Engineer: The target is a single-stranded DNA-binding protein from Peptostreptococcaceae, and the binder is a nanobody.

Target: MNNVCLVGRLTKDPEFKYIPKSGTPVATFTIAIDRDYVNKEGQKETDFIPVEVMGKSAEYCASYITKGRLVALKGEIRVDSYTDKKTEEKKDIYESSYKDGNVFRK

Starting nanobody: QVQLQESGGGLVQPGGSLRLSCAASGSITPPLSMGWYRQPPGKQREWVATIHINGKTYYADSVKGRFAISRDNAKNTVYLQMNDLKPEDTAVYYCNAFEGLEYSWGQGTQVTVSS

Computed backbone of the complex, before any changes:
């Protein structure tokens, strides 16, 4: 089972595109989630989690969800790997693939 | 449920222009997005262009620079201005709209580009 539930605020408006030929909509954005504690320097840390949404939900995201919006989403964690052409290092990108969710008002 | 009716299709020579219209009815609010797809003879339906309620537009690479999508929210109508038409643009053009978390589709209008 691969299942994650997240609550956080968008760091900026979603990026949106349509996949060529099919016209499948894709929305991508990053949510900020504050940790519940402060570090040794007394600073509150924030996690930034990329999210990808496809299909009907992506259409909704592009129309209603903007920077700073509080969202609750349910999805799965995906790991995408690539090789950085400049450094030739293999790098991993961790992201949440949206499956179901709600949009809250501030 | 949104009802969609396309119009403006027809026969045009290569290099010509047509303007397609699609009127939406049965909706209390403007659709979140409206768009155009086309089905060339003997091929699968393909995406052409979409316009969102916020005015942002998106185009397939094959039509960029030649087609322009616009909408009139007061009339709940989307338009596709097609310029510099080519024989490969020959297709049945379908309007769609995304409203109420569902897609609605029109019946289609024929565009034929031939000399």
């Amino acid at each position: 089972m691969n299942n994650v539930c997240l609550v956080g605020r968008l760091t900026k408006d979603p990026e949106f595109k349509y996949i060529p030929k099919s016209g499948t909509p894709v929305a991508t954005f990053t949510i900020a989630i504050d940790r519940d504690y402060v570090n040794k320097e007394g600073q509150k840390e924030t996690d930034f989690i990329p999210v990808e949404v496809m299909g009907k939900s992506a259409e909704y995201c592009a129309s209603y969800i903007t920077k700073g919006r509080l969202v609750a989403l349910k999805g799965e964690i995906r790991v995408d790997s690539y090789t950085d052409k400049k450094t030739e290092e293999k790098k991993d990108i961790y992201e949440s693939s949206y499956k179901d969710g709600n949009v809250f008002r501030k | 449920q949104v009802q969609l009716q396309e119009s403006g299709g027809g026969l045009v020579q290569p290099g010509g222009s047509l303007r397609l219209s699609c009127a939406a009815s049965g909706s209390i609010t403007p659709p979140l997005s409206m768009g155009w797809y086309r089905q060339p003879p003997g091929k699968q339906r393909e995406w052409v262009a979409t316009i969102h309620i916020n005015g942002k537009t998106y185009y397939a690479d094959s039509v960029k620079g030649r087609f322009a999508i616009s909408r009139d929210n007061a009339k709940n109508t989307v338009y596709l201005q097609m310029n510099d038409l080519k024989p490969e643009d020959t297709a049945v053009y379908y309007c769609n709209a995304f409203e109420g978390l569902e897609y609605s589709w029109g019946q289609g209008t024929q565009v034929t580009v031939s000399s």

Where is the site?

Analyst: It spans the target's helical K56 to Y64 and a strand-and-loop stretch from F16 to P25. Every structure and outcome here is computed, not measured. Both chains are numbered sequentially, without an antibody scheme. Edited residues are always the binder's, and the residues they touch are the target's.

Engineer: Round 1 makes L32I and S33T in CDR1, I53R in CDR2 and E99L in CDR3. L32 rests against S63 and Y64, S33 hydrogen-bonds to E59, and the other two lack steady partners.

Analyst: This is predicted to bind worse than the start, which remains the incumbent. No reliable pose emerges. Threonine's extra methyl might crowd the bond to E59, but four simultaneous edits leave the cause open.

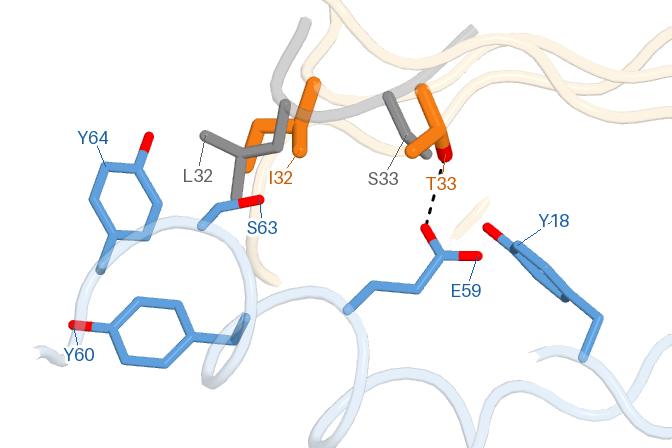
L32I and S33T near target E59, S63 and Y64, with old side chains gray, new ones orange and target residues blue. Dashes in these pictures mark polar contacts in a single prediction; the description keeps to bonds found in a majority of the models.

Engineer: Round 2 tries T50Y, H52V, Y58M and F98Q. In CDR2, T50 touches Y18, Y58 touches F16 and Y18, and H52 meets F16 while hydrogen-bonding to Y18 and E59. CDR3's F98 lies against K56 and E59.

Analyst: The modelled interface deteriorates sharply, and the binder's placement becomes uncertain. Three rings disappear, plausibly costing packing, and valine cannot make histidine's hydrogen bonds.

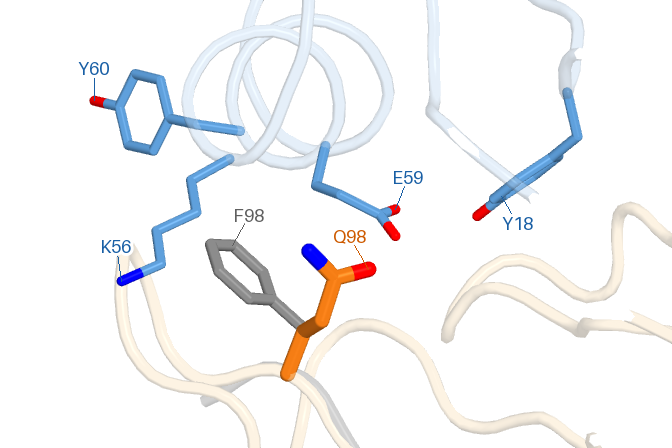
F98Q laid onto the earlier pose, near target K56 and E59.

Engineer: Round 3 combines L32W, N54Q, F98P and Y103V. L32 and F98 sit on the helix, CDR2's N54 grazes A62, and CDR3's Y103 touches K56 and hydrogen-bonds to E59.

Analyst: The calculation strongly disfavors it and gives no dependable pose. Proline and valine probably cover the helix less well than the rings they replace, while tryptophan may be too bulky.

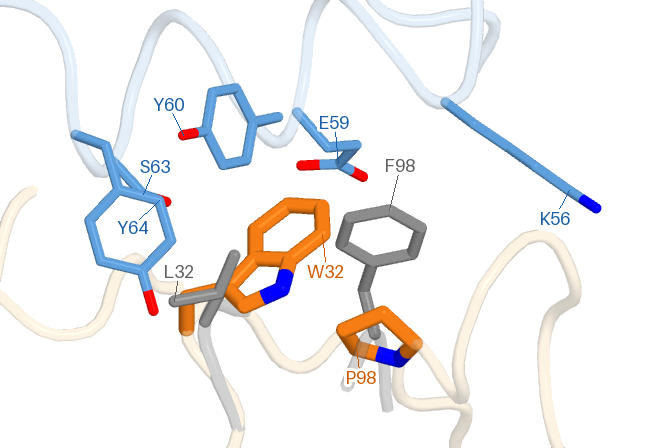
L32W and F98P laid onto the earlier pose, near target K56, E59, S63 and Y64.

Engineer: Round 4 makes T50V and Y58F. T50 touches Y18, and Y58 touches both F16 and Y18.

Analyst: The modelled interface improves, so this becomes the incumbent. V50 reaches F16 as well as Y18, and F58 lies against E15 and F16. Each edit sheds a hydroxyl, which may suit this aromatic patch, though neither is tested alone. Binder L32 gains E59 and binder H52 gains A62. Binder W47 trades G23 and its backbone bond with K21 for K17, and binder E102 loses its salt bridge to target K56.

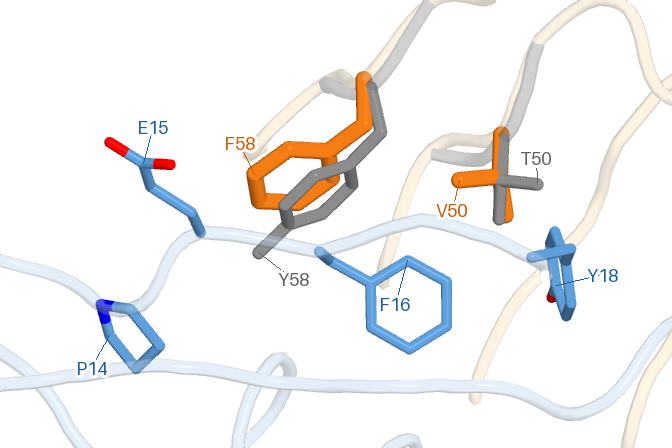
Y58F and T50V near target E15, F16 and Y18, with the old binder laid onto the new pose.

Engineer: Round 5 tries V50F, I53N, F58Y and F98W. V50 and F58 share F16, I53 brushes S63, and F98 now covers K56, E59 and Y60.

Analyst: It is predicted to bind much worse, with no settled pose. Larger side chains at 50 and 98 may overfill occupied space, and position 58 regains its hydroxyl.

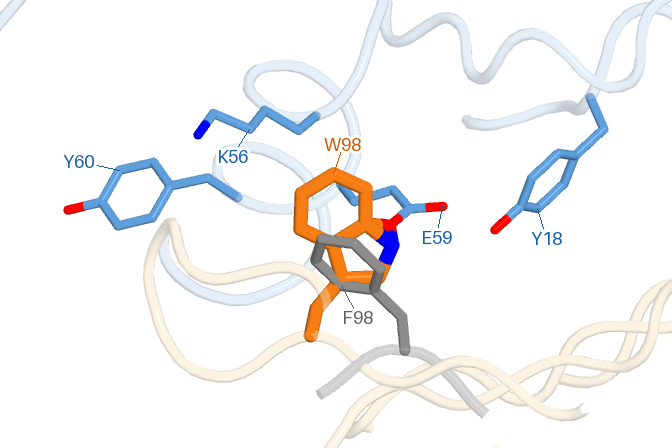
F98W near target K56, E59 and Y60.

Engineer: Round 6 pairs F98A with Y103F. F98 lies across the helix, and Y103 touches and hydrogen-bonds to E59.

Analyst: The pair is expected to hurt badly, and the pose is unresolved. Alanine removes a broad packing surface and phenylalanine removes the bonding hydroxyl. Either could matter.

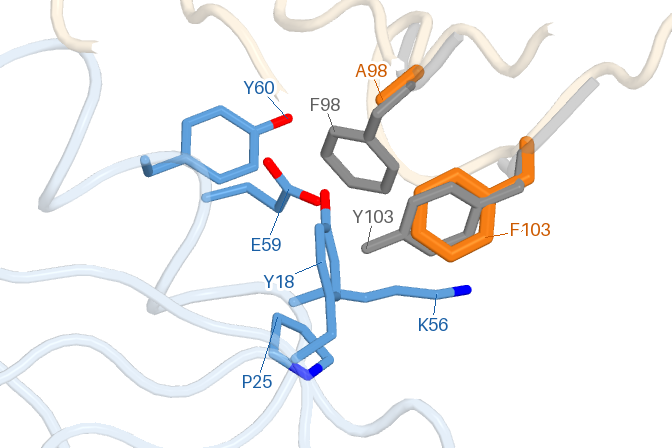
Y103F and F98A laid onto the earlier pose, near target K56, E59 and Y60.

Engineer: Round 7 edits CDR2 with H52Y, N54H, K56H and F58L. H52 touches F16, A62 and S63 and bonds to E59. N54 bonds to the backbone of A62 and S63, the binder's K56 forms a salt bridge with D13, and F58 touches E15 and F16.

Analyst: The modelled interface deteriorates greatly, leaving no trustworthy arrangement. Mostly neutral histidine is a poor substitute for lysine opposite an acid, and the new rings at 52 and 54 may misplace hydrogen bonds.

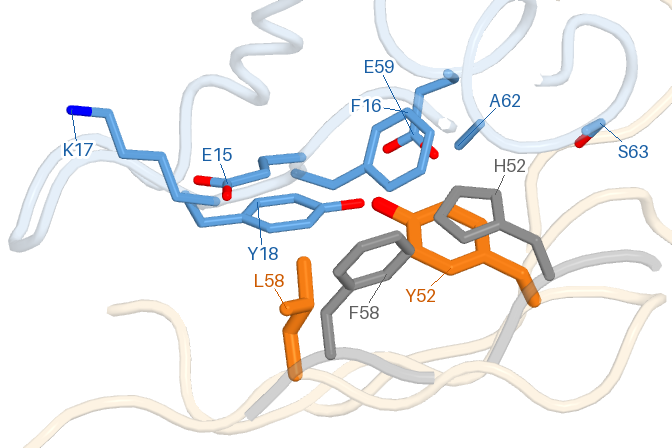
H52Y and F58L near target E15, F16, E59, A62 and S63.

Engineer: Round 8 makes I53Y and Y103F. I53 only skims S63, while Y103 bonds to E59.

Analyst: The calculation heavily disfavors this and cannot place the binder convincingly. Both variants with Y103F fare poorly, suggesting that E59 wants a hydrogen-bond donor here, although each carries another edit.

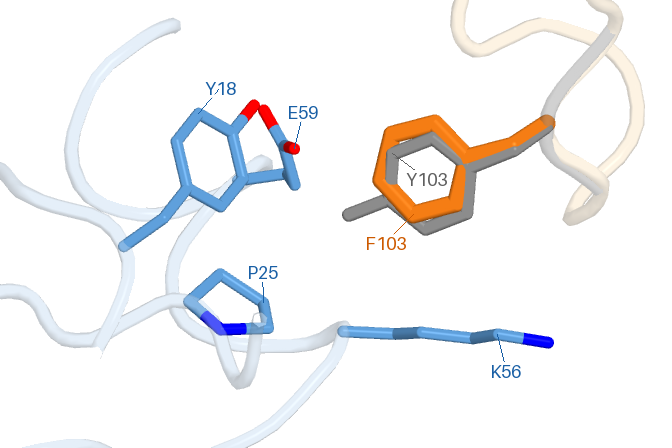
Y103F laid onto the earlier pose, near target K56 and E59.

Engineer: Round 9 tries T29L and S33T in CDR1. T29 has no steady partner, and S33 bonds to E59.

Analyst: Predicted binding is far worse, without a clear pose. Threonine keeps a hydroxyl, so its branching may be the problem, or leucine may alter the loop.

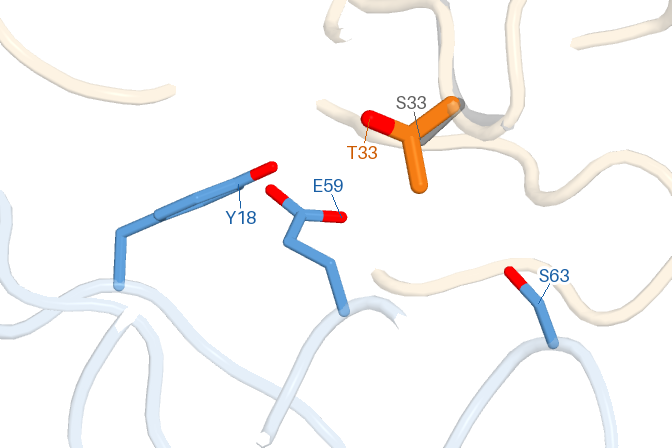
S33T laid onto the earlier pose, near target E59 and S63.

Engineer: Round 10 combines I53V, F98N, L101F and Y103W. I53 grazes S63, F98 covers the helix and Y103 bonds to E59. CDR3's L101 touches Y60 and bonds through its backbone to target K56.

Analyst: It is predicted to bind worse, so the round 4 design stays. The pose shifts. N98 hydrogen-bonds to E59 and the backbone of target K56, and W103 bonds to E59 while reaching P25, G55 and K56. F101 merely brushes target K56, and V53 brushes Y64. Neither 98 nor 101 covers Y60 now, and the new contacts may not repay that loss.

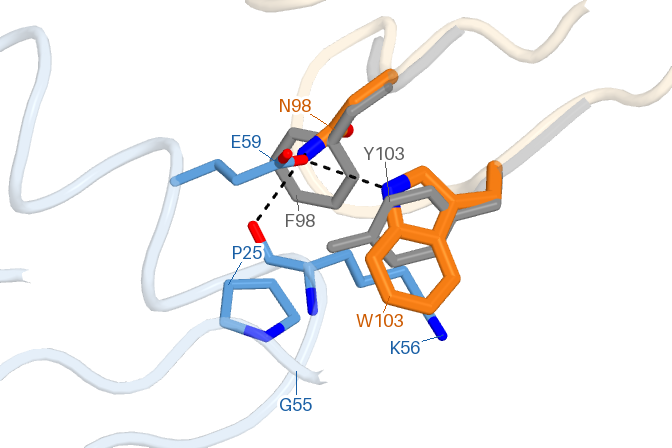
Y103W and F98N near target P25, G55, K56 and E59, with the old binder laid onto the new pose.

Engineer: Round 11 makes T29L and E99L. Neither old residue touches the target consistently.

Analyst: These are expected to hurt considerably, and the pose is uncertain. The contacts do not explain it, though an effect on loop shape is possible.

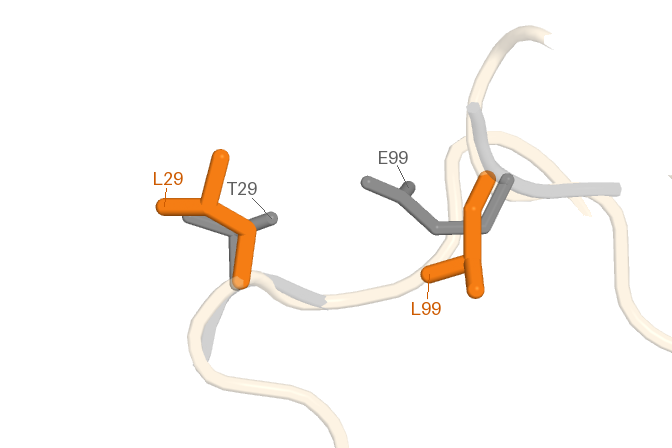
T29L and E99L laid onto the earlier pose, with no target residue close enough to draw.

Engineer: Round 12 tries L32N, S33H, H52F and N54W. L32 now touches E59, Y60, S63 and Y64. S33 and H52 bond to E59, and N54 bonds to the helix backbone.

Analyst: The modelled interface deteriorates severely, with no credible pose. Phenylalanine cannot donate to E59, asparagine offers the tyrosines less nonpolar surface, and rings at 33 and 54 may not fit.

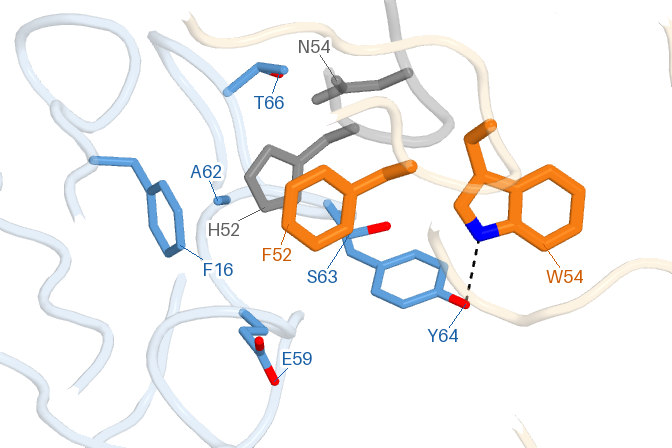
H52F and N54W near target F16, E59, A62 and S63.

Engineer: Round 13 pairs I53F with F98G. I53 lightly contacts S63, and F98 spans K56, E59 and Y60.

Analyst: The calculation disfavors it by a wide margin and finds no firm placement. Glycine removes the whole side chain and may loosen CDR3, though I53F could contribute.

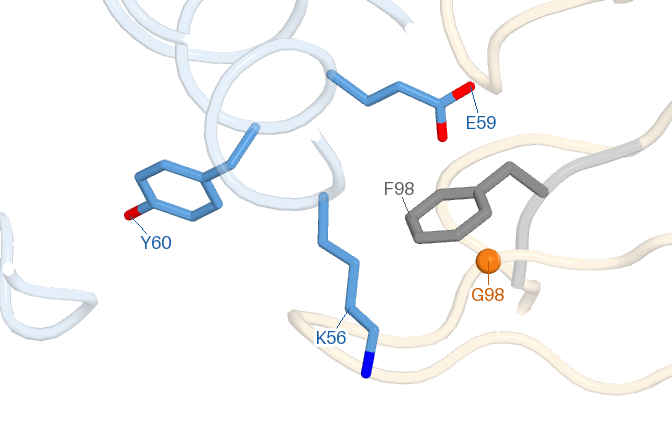
F98G near target K56, E59 and Y60.

Engineer: Round 14 makes S33T, V50T, K56R and T57A. S33 bonds to E59, V50 touches F16 and Y18, and binder K56 pairs with D13. CDR2's T57 has no steady contact.

Analyst: It is predicted to bind far worse. In a shifted pose, T33 still bonds to E59, so threonine can make that bond. T50 keeps only Y18, A57 has no regular partner, and R56 leaves D13 to graze F16. Binder L32 also loses E59 and Y60. Those losses may contribute, but no edit is isolated.

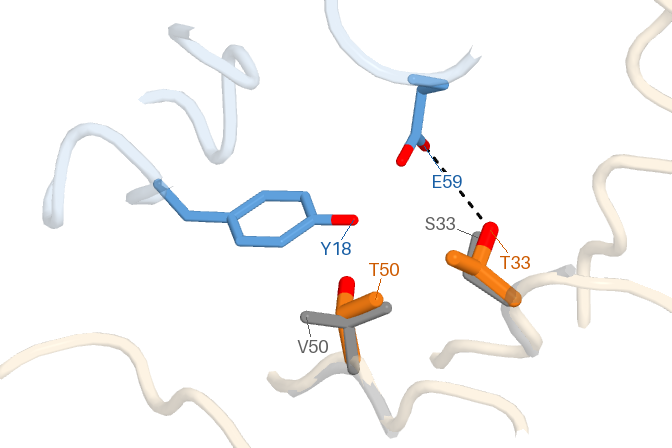
V50T and S33T near target Y18 and E59, with the old binder laid onto the new pose.

Engineer: Round 15 tries S33D, N54H, F58G and L101P. S33 bonds to E59, N54 to the helix backbone and L101's backbone to target K56. F58 lies against E15 and F16.

Analyst: The set is expected to hurt greatly, and no pose is well supported. Aspartate probably repels E59, glycine gives up the packing on F16, and proline has no backbone NH to donate.

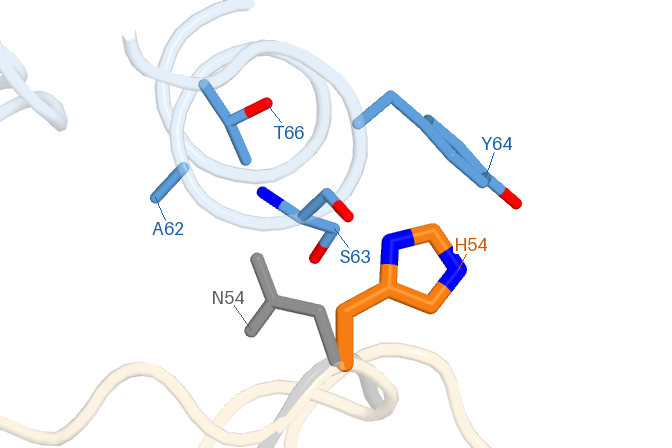
N54H laid onto the earlier pose, near target A62 and S63.

Engineer: Round 16 combines L32E, S33E, I53P and F98Q. L32 and F98 both touch E59 and Y60, S33 bonds to E59, and I53 skims S63.

Analyst: The modelled interface deteriorates steeply, and the binder has no clear seat. Two new acids near E59 are a likely cause, alongside lost nonpolar packing.

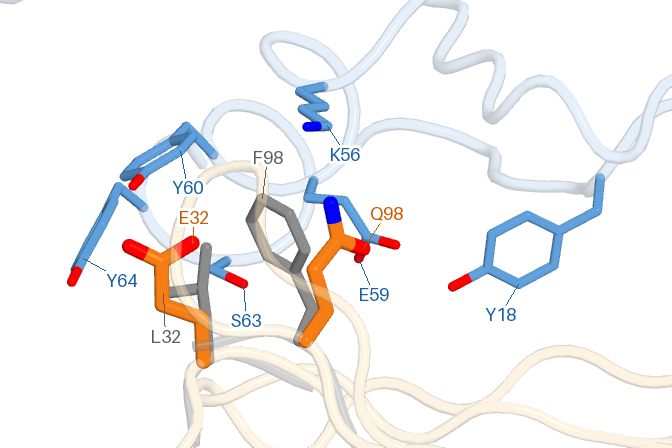
L32E and F98Q laid onto the earlier pose, near target K56, E59, Y60 and Y64.

Engineer: Round 17 makes L32D, N54F, L101T and Y103L. Both leucines touch Y60, N54 bonds to the helix backbone, and Y103 bonds to E59.

Analyst: The calculation strongly disfavors these, and the pose is unreliable. Positions 54 and 103 lose their side-chain donors while an acid arrives near E59, probably a poor match for the helix.

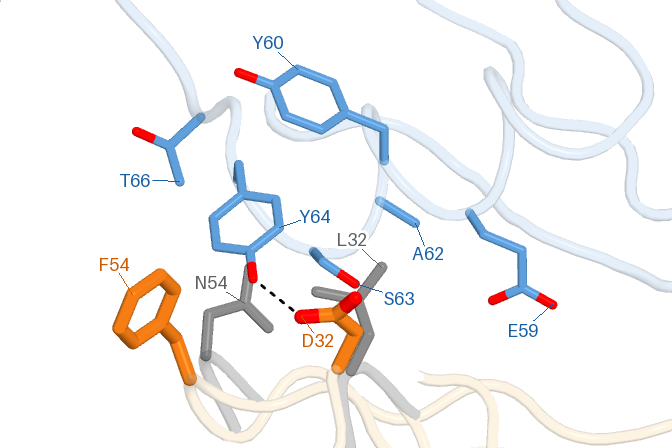
L32D and N54F near target E59, A62, S63 and Y64.

Engineer: Round 18 tries L32M, F98Y, L101F and Y103W. L32, F98 and L101 all touch Y60, and Y103 bonds to E59.

Analyst: It is predicted to bind much worse, again without a definite pose. The chemistry changes little, but three CDR3 residues grow together and may crowd one another. L101F and Y103W retain a pose in round 10, beside the smaller N98.

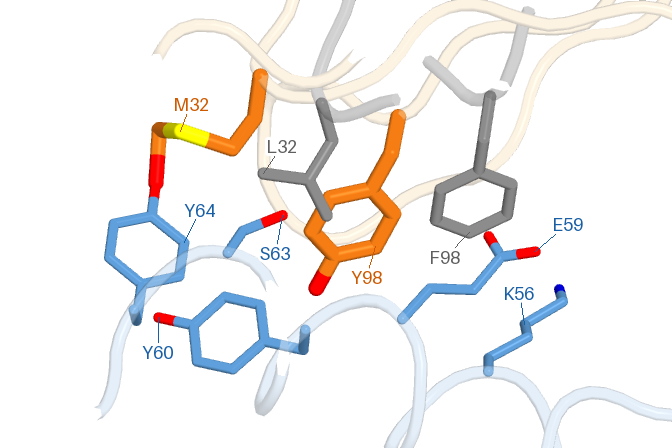
L32M and F98Y near target K56, E59, Y60 and Y64.

Engineer: Round 19 makes L32I, V50T, I53R and L101M. L32 touches E59, Y60, S63 and Y64, V50 touches F16 and Y18, and I53 grazes S63. L101 touches Y60 and bonds through its backbone to target K56.

Analyst: This is predicted to bind better and becomes the incumbent. The pose shifts. I32 keeps S63 and Y64, T50 keeps Y18, and R53 only brushes S63 and Y64. M101 lies against target K56 and Y60, perhaps helped by its flexibility. In the binder's framework, Y37 gains G23 and E46 gains K21, while binder H52 loses its bond to E59. No edit earns sole credit. L32I and I53R also appear in round 1, and V50T in round 14, so their company evidently matters.

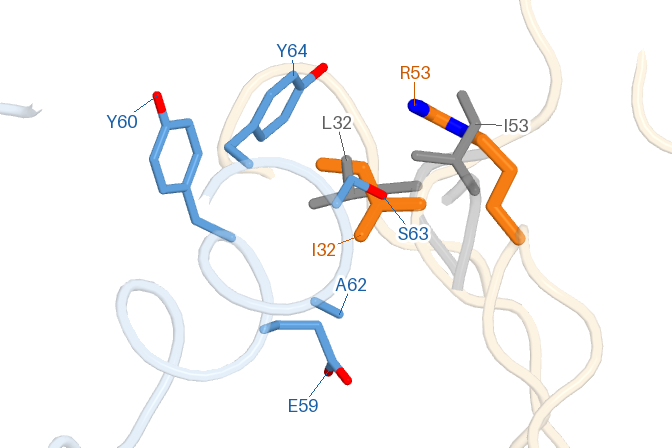
L32I and I53R near target E59, S63 and Y64.

Engineer: Which design is best overall?

Analyst: The round 19 design, carrying L32I, I53R, Y58F and L101M, with position 50 back to threonine. It is predicted to bind far better than the start, with moderate confidence in the interface.

Final nanobody: QVQLQESGGGLVQPGGSLRLSCAASGSITPPISMGWYRQPPGKQREWVATIHRNGKTFYADSVKGRFAISRDNAKNTVYLQMNDLKPEDTAVYYCNAFEGMEYSWGQGTQVTVSS

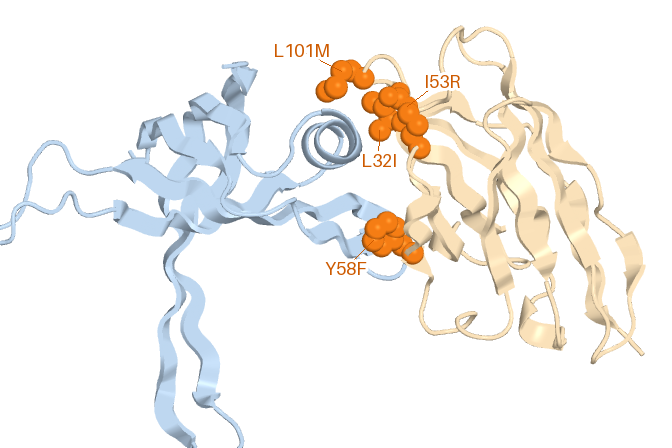
The final complex, with the target pale blue, the binder pale orange and side chains differing from the start as orange spheres.

Engineer: What does this target want from a binder?

Analyst: On the helix, the predictions favor hydrogen-bond donors for target E59, supplied by binder S33 and Y103. They favor nonpolar packing around it: binder F98 and M101 against target K56 and Y60, and leucine or isoleucine at binder 32 against target S63 and Y64. Binder E102 adds a salt bridge to target K56.

On the strand, they favor binder H52 and F58 against target F16 and Y18, with a small threonine or valine at binder 50. The framework contributes too, with binder W47 against target Y18 and G23, and binder E46 pairing with target K21.

They disfavor designs that put acids near target E59, remove its donor at binder 103, replace binder F98 or put rings at binder 52 and 54 in place of the original residues. Because edits always come in groups, these remain inferences about individual positions.